# Reshaping a minibinder against an HTH hxlR-type protein

The target is an HTH hxlR-type domain-containing protein from unclassified Theionarchaea.

Target sequence: MEDKDIREFHKVLGLTATVDILKSIEQGKGQYKDFLQIAGVAIINRRIRQLIDIRIIEHHFEREHKRREWYTLTKKGKRVVKAINRLEEAFQKE

Starting binder: SEEILERFYDDLVEALEKREPGNPDGFITNEEAYEVFKKHTKDEAMERAFKRMLRESEEAGDDEVPINGAYYSFEAILEEASQ

Here is the predicted structure of the unmutated complex.
Amino acid sequence: MEDKDIREFHKVLGLTATVDILKSIEQGKGQYKDFLQIAGVAIINRRIRQLIDIRIIEHHFEREHKRREWYTLTKKGKRVVKAINRLEEAFQKE
Amino acid sequence: SEEILERFYDDLVEALEKREPGNPDGFITNEEAYEVFKKHTKDEAMERAFKRMLRESEEAGDDEVPINGAYYSFEAILEEASQ
Repeated sequence: MEDKDIREFHKVLGLTATVDILKSIEQGKGQYKDFLQIAGVAIINRRIRQLIDIRIIEHHFEREHKRREWYTLTKKGKRVVKAINRLEEAFQKE
Repeated sequence: SEEILERFYDDLVEALEKREPGNPDGFITNEEAYEVFKKHTKDEAMERAFKRMLRESEEAGDDEVPINGAYYSFEAILEEASQ
């Protein structure tokens, strides 16, 4: 893994909405409209592109189901979210 | 209105089907979205707002968005114009 890939991951992880979007997907709320609860359209579009580019999420589209666009975690994405949860637990522990 | 938004979405899907028949990946190019937008309004201020919502900062370099990214951008513009 190259240093620039890790730097991009750290950058994206620290940006607005990233962790909330990933947790939303983990919880089964992975449709595009679910992310509107988290951020505005411009931020969502950018985060989706960034997360796809670092292979943490996958994009799905089905034209027959009324604006059906959804995202799932890749294998890497599942590991990353699990690690994020552990990191947050470590921070929140009294 | 809901009817306008539904027609807008259908036009976006049609643009995807024309470019990639039978298996669209669900990303609309900014150019395709602009052409669909122009079918639904002639308002230059709304067009500028729509273009702004579809573009990230210049360093992003993106020229396509998820189809719902275009759809909800149009919805937001219509809602703001109704205020």

All structures and binding outcomes here are computed predictions, not measurements.

## The binder's first helix

Problem: Binder E17 lies against target R63 and forms a salt bridge with it. Would the mutant with E to W at position 17 bind the target better or worse than the starting design?

Solution: Neither; the prediction is about the same, so the starting design remains our reference. W17 still rests on R63, suggesting that a ring can stand in for the charge pair.

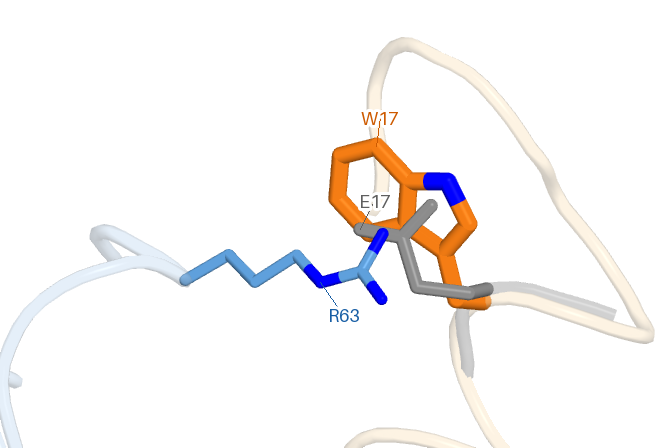
E to W at position 17 beside target R63, with the old side chain gray, the new one orange and the target blue. Throughout, dashed lines are the polar contacts of just the one model drawn; a bond that most other predictions lack is treated as absent in the text.

Problem: Binder E6 forms a salt bridge with target R67. How does E to Q at position 6 affect affinity?

Solution: No discernible effect is predicted. Q6 hydrogen-bonds to R67, while binder Y9 loses its bond to that residue's backbone. The charge seems dispensable.

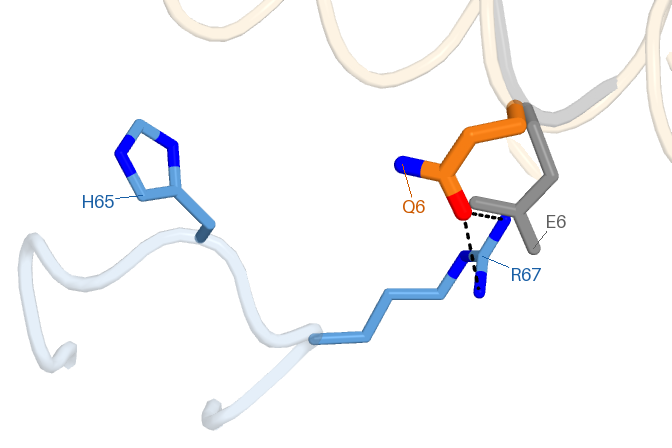
E to Q at position 6, with target H65 and R67.

## Around target Y32, N45 and R49

Problem: Binder A60 grazes target R46, and binder G69 grazes target Y32, V41 and N45. Should A to E at position 60 with G to M at position 69 bind worse?

Solution: Yes, it is predicted to bind far worse. E60 finds no lasting partner. M69 presses against target Y32, N45 and I48, and binder P66 loses Y32 and I48. Crowding by methionine is plausible, though the swaps are not separated.

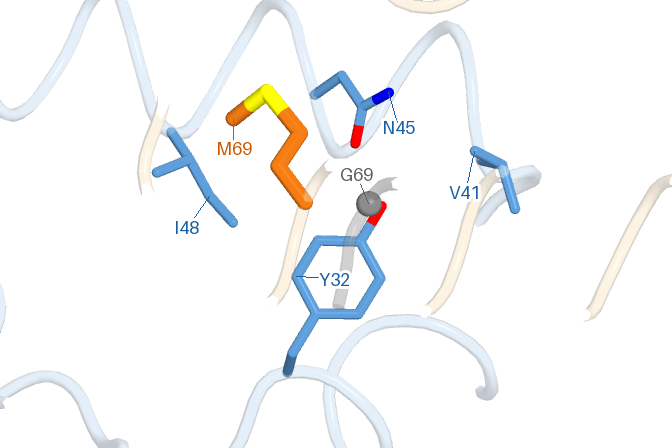
G to M at position 69, with target Y32, V41, N45 and I48.

Problem: Binder E64 only brushes target R49. Should we worry that E to S at position 64 might wreck binding?

Solution: No, it is predicted to enhance it, and this mutant becomes the reference. S64 hydrogen-bonds to R49, which gains contact with binder F27 and loses its salt bridge to binder D62. The short hydroxyl side chain may position the arginine better.

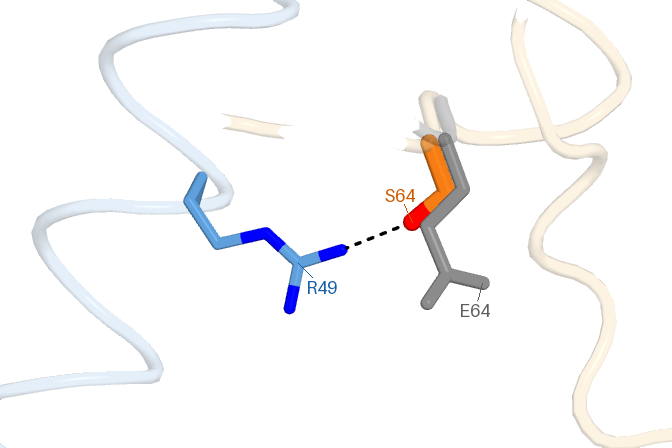
E to S at position 64, with target R49.

Problem: Binder G69 sits just within reach of target Y32, V41 and N45. Would G to A at position 69 bind better or worse?

Solution: Far worse than the reference, by prediction. A69 meets Y32, but binder V65 no longer packs against target N45, nor binder E17 against target R63. Even a methyl group seems costly in this close, partly polar spot.

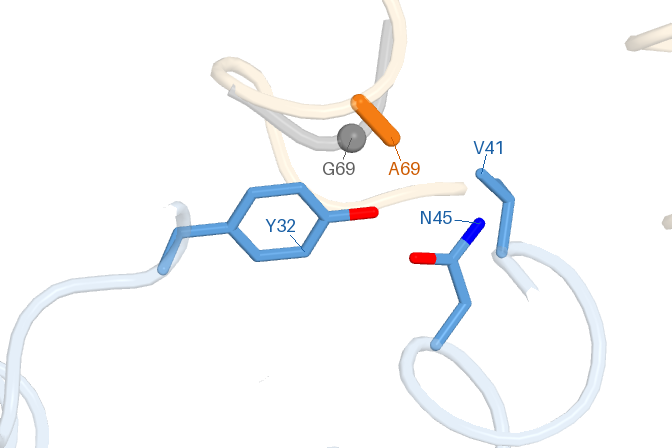
G to A at position 69, with target Y32, V41 and N45.

Problem: Binder L54 makes glancing contact with target N45. What does L to I at position 54 do to affinity?

Solution: Computed affinity hardly moves, and the reference stays. I54 has no steady contact, so this position probably matters little to the interface.

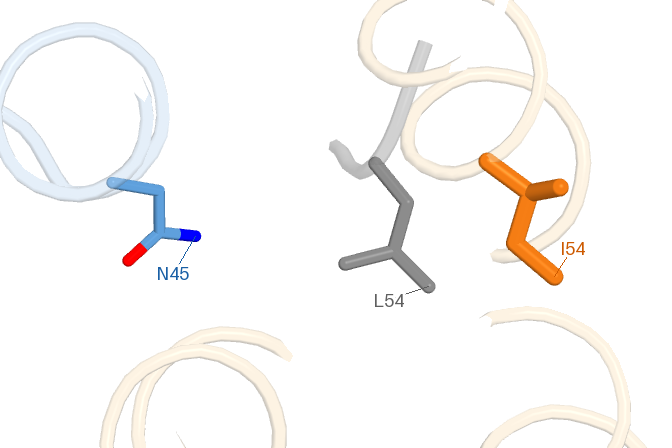
L to I at position 54, with target N45.

Problem: Return to binder G69, skimming target Y32, V41 and N45. Should G to S at position 69 bind worse?

Solution: No, it is modelled about level with the reference, which stays. S69 touches Y32 and hydrogen-bonds to both Y32 and N45. Those bonds, which alanine's side chain cannot make, may repay the cost of added bulk.

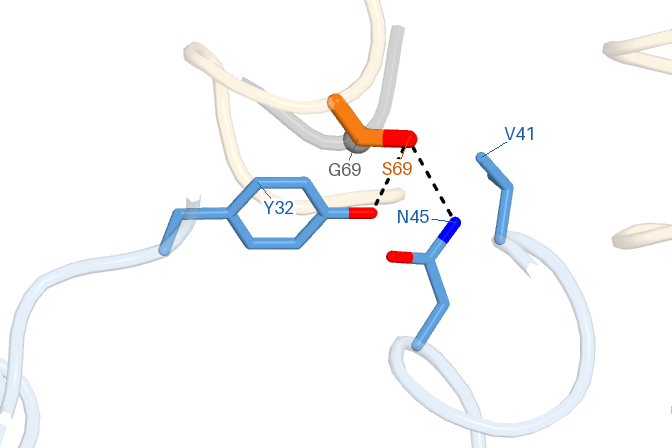
G to S at position 69, with target Y32, V41 and N45.

Problem: Near the lightly engaged G69, binder Y72 lies across target Y32, K33 and L36. Is G to Y at position 69 with Y to L at position 72 cause for concern?

Solution: Yes, binding is predicted to worsen greatly. The binder shifts its pose, with Y69 against target V41 and L72 keeping only Y32. Excess bulk at one site and lost coverage at the other could both contribute.

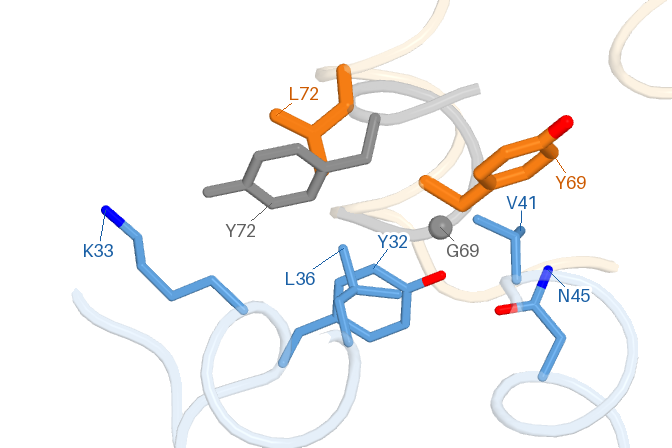
G to Y at position 69 and Y to L at position 72, with target Y32, K33, L36, V41 and N45.

Problem: Binder G26 brushes target H59, F61 and E69, while binder Y72 covers target Y32, K33 and L36. Would G to P at position 26 with Y to F at position 72 bind better or worse?

Solution: The prediction is far worse. F72 keeps the same partners. P26 meets H59 and F61, but binder P24 leaves F61 and binder D25 loses its backbone hydrogen bond to H59. Proline may distort the loop, though the missing tyrosine hydroxyl could also matter.

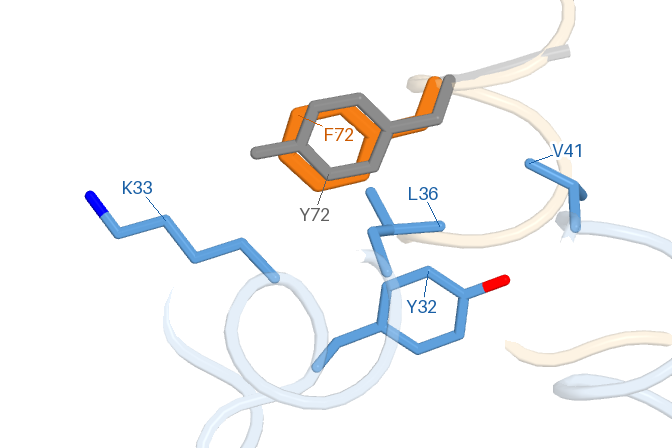
Y to F at position 72, with target Y32, K33, L36 and V41.

## Around target I48, I52 and H59

Problem: Binder E17 pairs with target R63, and binder P66 nestles against target Y32, N45 and I48. How does E to Q at position 17 with P to H at position 66 affect affinity?

Solution: Predicted affinity decreases. Q17 hydrogen-bonds to R63. H66 gives up N45 and bonds to target Y71, while binder F27 loses target I52. Since position 17 tolerates losing its charge to tryptophan, histidine is the likelier cause, though unproven.

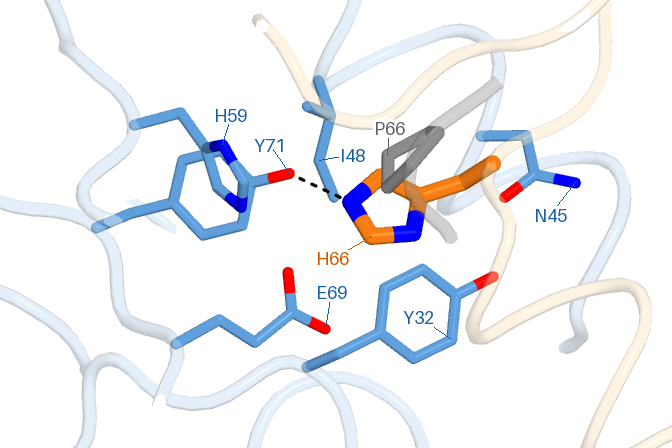
P to H at position 66, with target Y32, N45, I48 and Y71.

Problem: Binder D25 bonds through its backbone to target H59, and binder P66 contacts target Y32, N45 and I48. Should D to S at position 25 with P to A at position 66 bind worse?

Solution: Yes, far worse in the prediction. Both new residues scarcely reach the target, and binder F27 loses target I52 and H59. Looser packing is a likely cause, from either swap or both.

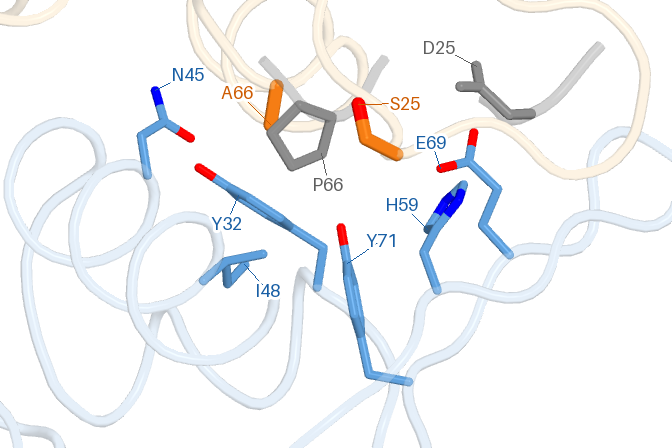
D to S at position 25 and P to A at position 66, with target Y32, N45, I48 and H59.

Problem: With binder P66 again resting on target Y32, N45 and I48, should P to I at position 66 worry us?

Solution: Yes, predicted binding falls sharply. I66 keeps N45 and I48 but loses Y32, and binder V65 and F27 slip off target N45 and H59, respectively. Isoleucine branches close to the backbone, which may fit poorly here.

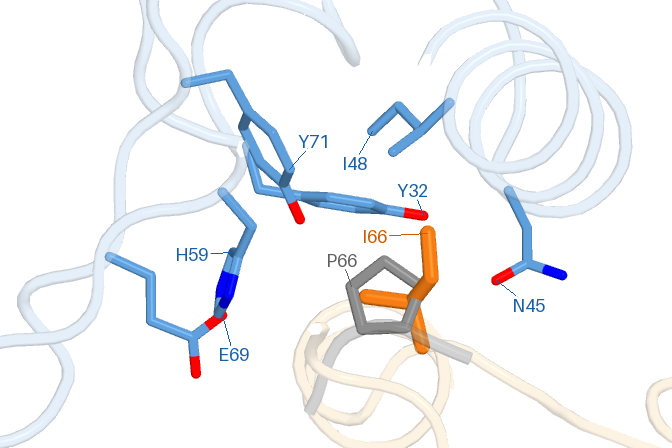
P to I at position 66, with target Y32, N45, I48 and H59.

Problem: Binder A49 has no lasting target contact, and binder S64 hydrogen-bonds to target R49. Would A to E at position 49 with S to D at position 64 bind better or worse?

Solution: Neither; predicted binding is similar, and the reference stays. Binder E49 remains unengaged, while D64 forms a salt bridge with target R49. Serine and aspartate both engage it where glutamate hardly does, so length may matter more than charge.

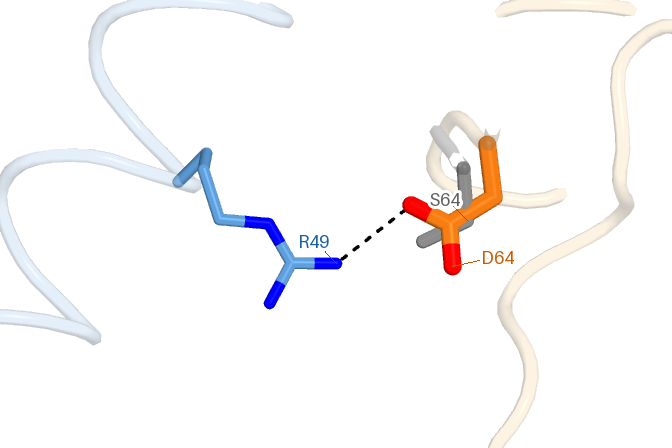
S to D at position 64, with target R49.

Problem: Binder N23 grazes target R63, and binder F27 lies against target R49, I52 and H59. What does N to W at position 23 with F to S at position 27 do to affinity?

Solution: Computed affinity drops steeply. The mutant cannot be placed reliably on the target, so contacts offer no explanation and neither swap can be singled out.

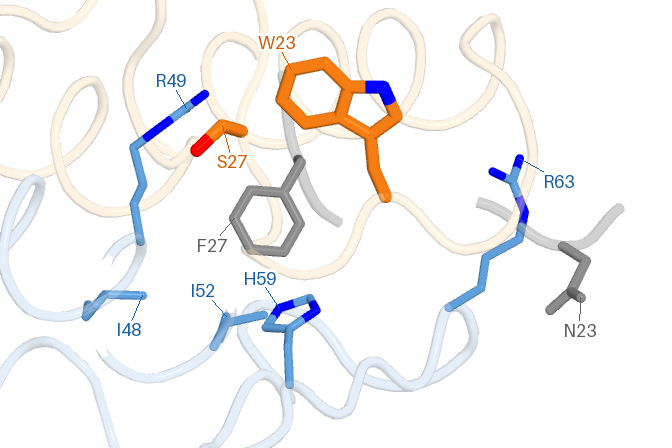
N to W at position 23 and F to S at position 27, with target I48, R49, I52, H59 and R63.

Problem: Consider binder F27 alone, spanning target R49, I52 and H59. Should F to Q at position 27 bind worse?

Solution: Yes, it is expected to bind far worse. Q27 merely skims target I48, R49 and I52, and binder L16 and P24 lose target F61. A flexible polar side chain apparently cannot replace the broad ring.

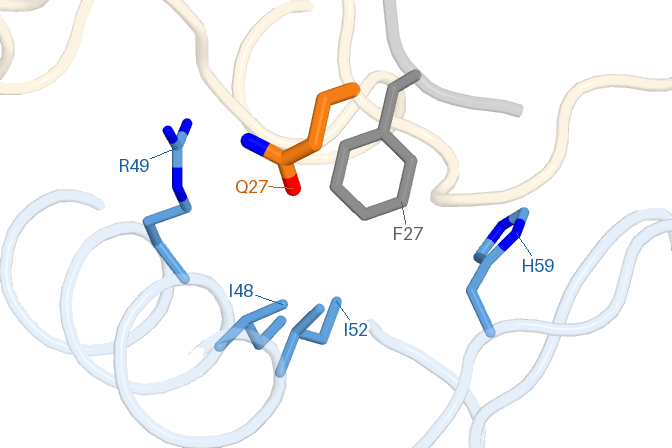
F to Q at position 27, with target I48, R49, I52 and H59.

Problem: Binder P66 touches target Y32, N45 and I48. Binder N68 touches Y32 too, and hydrogen-bonds to target E69 and the backbone of target R67. Might P to L at position 66 with N to D at position 68 wreck binding?

Solution: No, the pair seems to leave predicted binding alone, and the reference stays. L66 settles against target I48, H59 and Y71. D68 contacts Y32 and bonds to target Y71, but sits against the like-charged E69. Gains and costs may cancel.

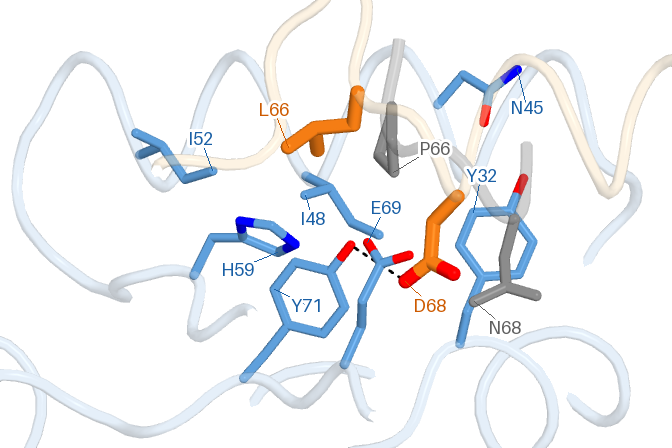
P to L at position 66 and N to D at position 68, with target Y32, I48, H59, E69 and Y71.

Problem: Binder F27 still covers target R49, I52 and H59. Would F to L at position 27 bind better or worse?

Solution: Far worse, as modelled. L27 retains only R49. Being hydrophobic seems insufficient without the ring's reach and flat face.

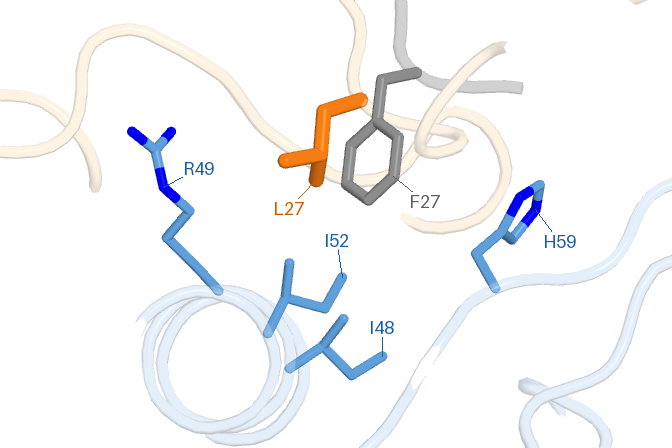
F to L at position 27, with target I48, R49, I52 and H59.

## From target R63 to E69

Problem: Binder D10 has no steady partner, while binder N68 touches target Y32 and bonds to target E69 and the R67 backbone. How does D to E at position 10 with N to Q at position 68 affect affinity?

Solution: Predicted affinity increases, making this mutant the reference. E10 forms salt bridges with target R63 and R68. Q68 rests on Y32 and E69 without the old hydrogen bonds, and binder Y9 now bonds to E69. Glutamate's longer reach may help, but neither swap is tested alone.

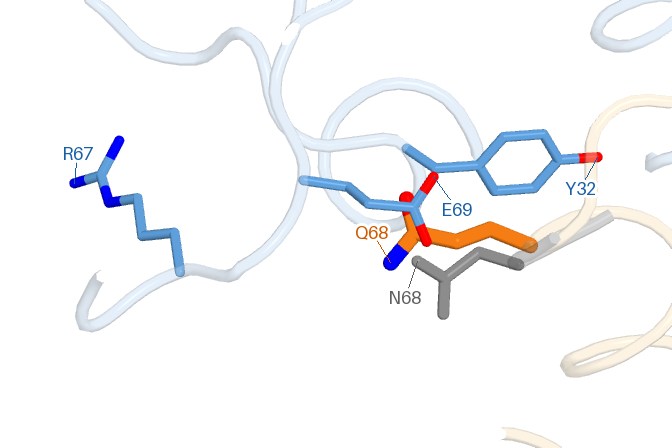
N to Q at position 68, with target Y32, R67 and E69.

## The whole interface

The best design carries E to S at position 64, D to E at position 10 and N to Q at position 68. Its interface is confidently modelled, and it is predicted to bind far better than the start.

Final binder: SEEILERFYEDLVEALEKREPGNPDGFITNEEAYEVFKKHTKDEAMERAFKRMLRESEEAGDDSVPIQGAYYSFEAILEEASQ

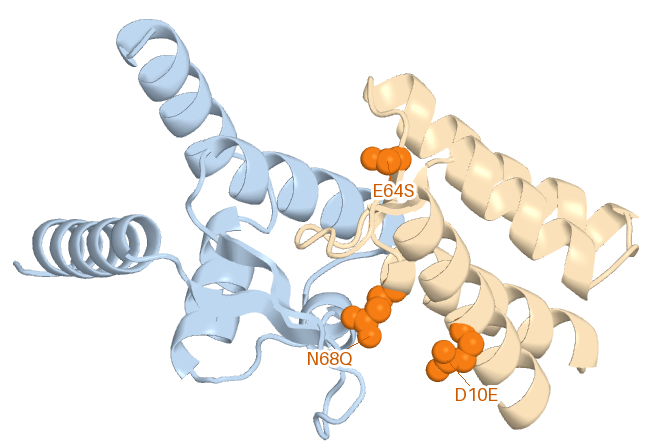
The final complex, with the target pale blue, the binder pale orange and the side chains that differ from the start as orange spheres.

What does this target want? The predictions favor a packed center: phenylalanine at binder position 27 against target I48, R49 and I52, proline at 66 against target Y32, N45 and I48, and tyrosine at 72 across target Y32, K33 and L36, although that tyrosine is never swapped alone. Around this center they favor a short polar side chain at 64 for target R49, and glutamate at 10 for target R63 and R68, together with glutamine at 68.

They argue against removing the ring at binder position 27 and, less certainly, against proline at 26. Position 69 is best left as glycine or serine, without nonpolar or bulky additions. Replacing proline at 66 is risky: of the swaps tried there, only leucine, paired with aspartate at 68, preserves predicted binding.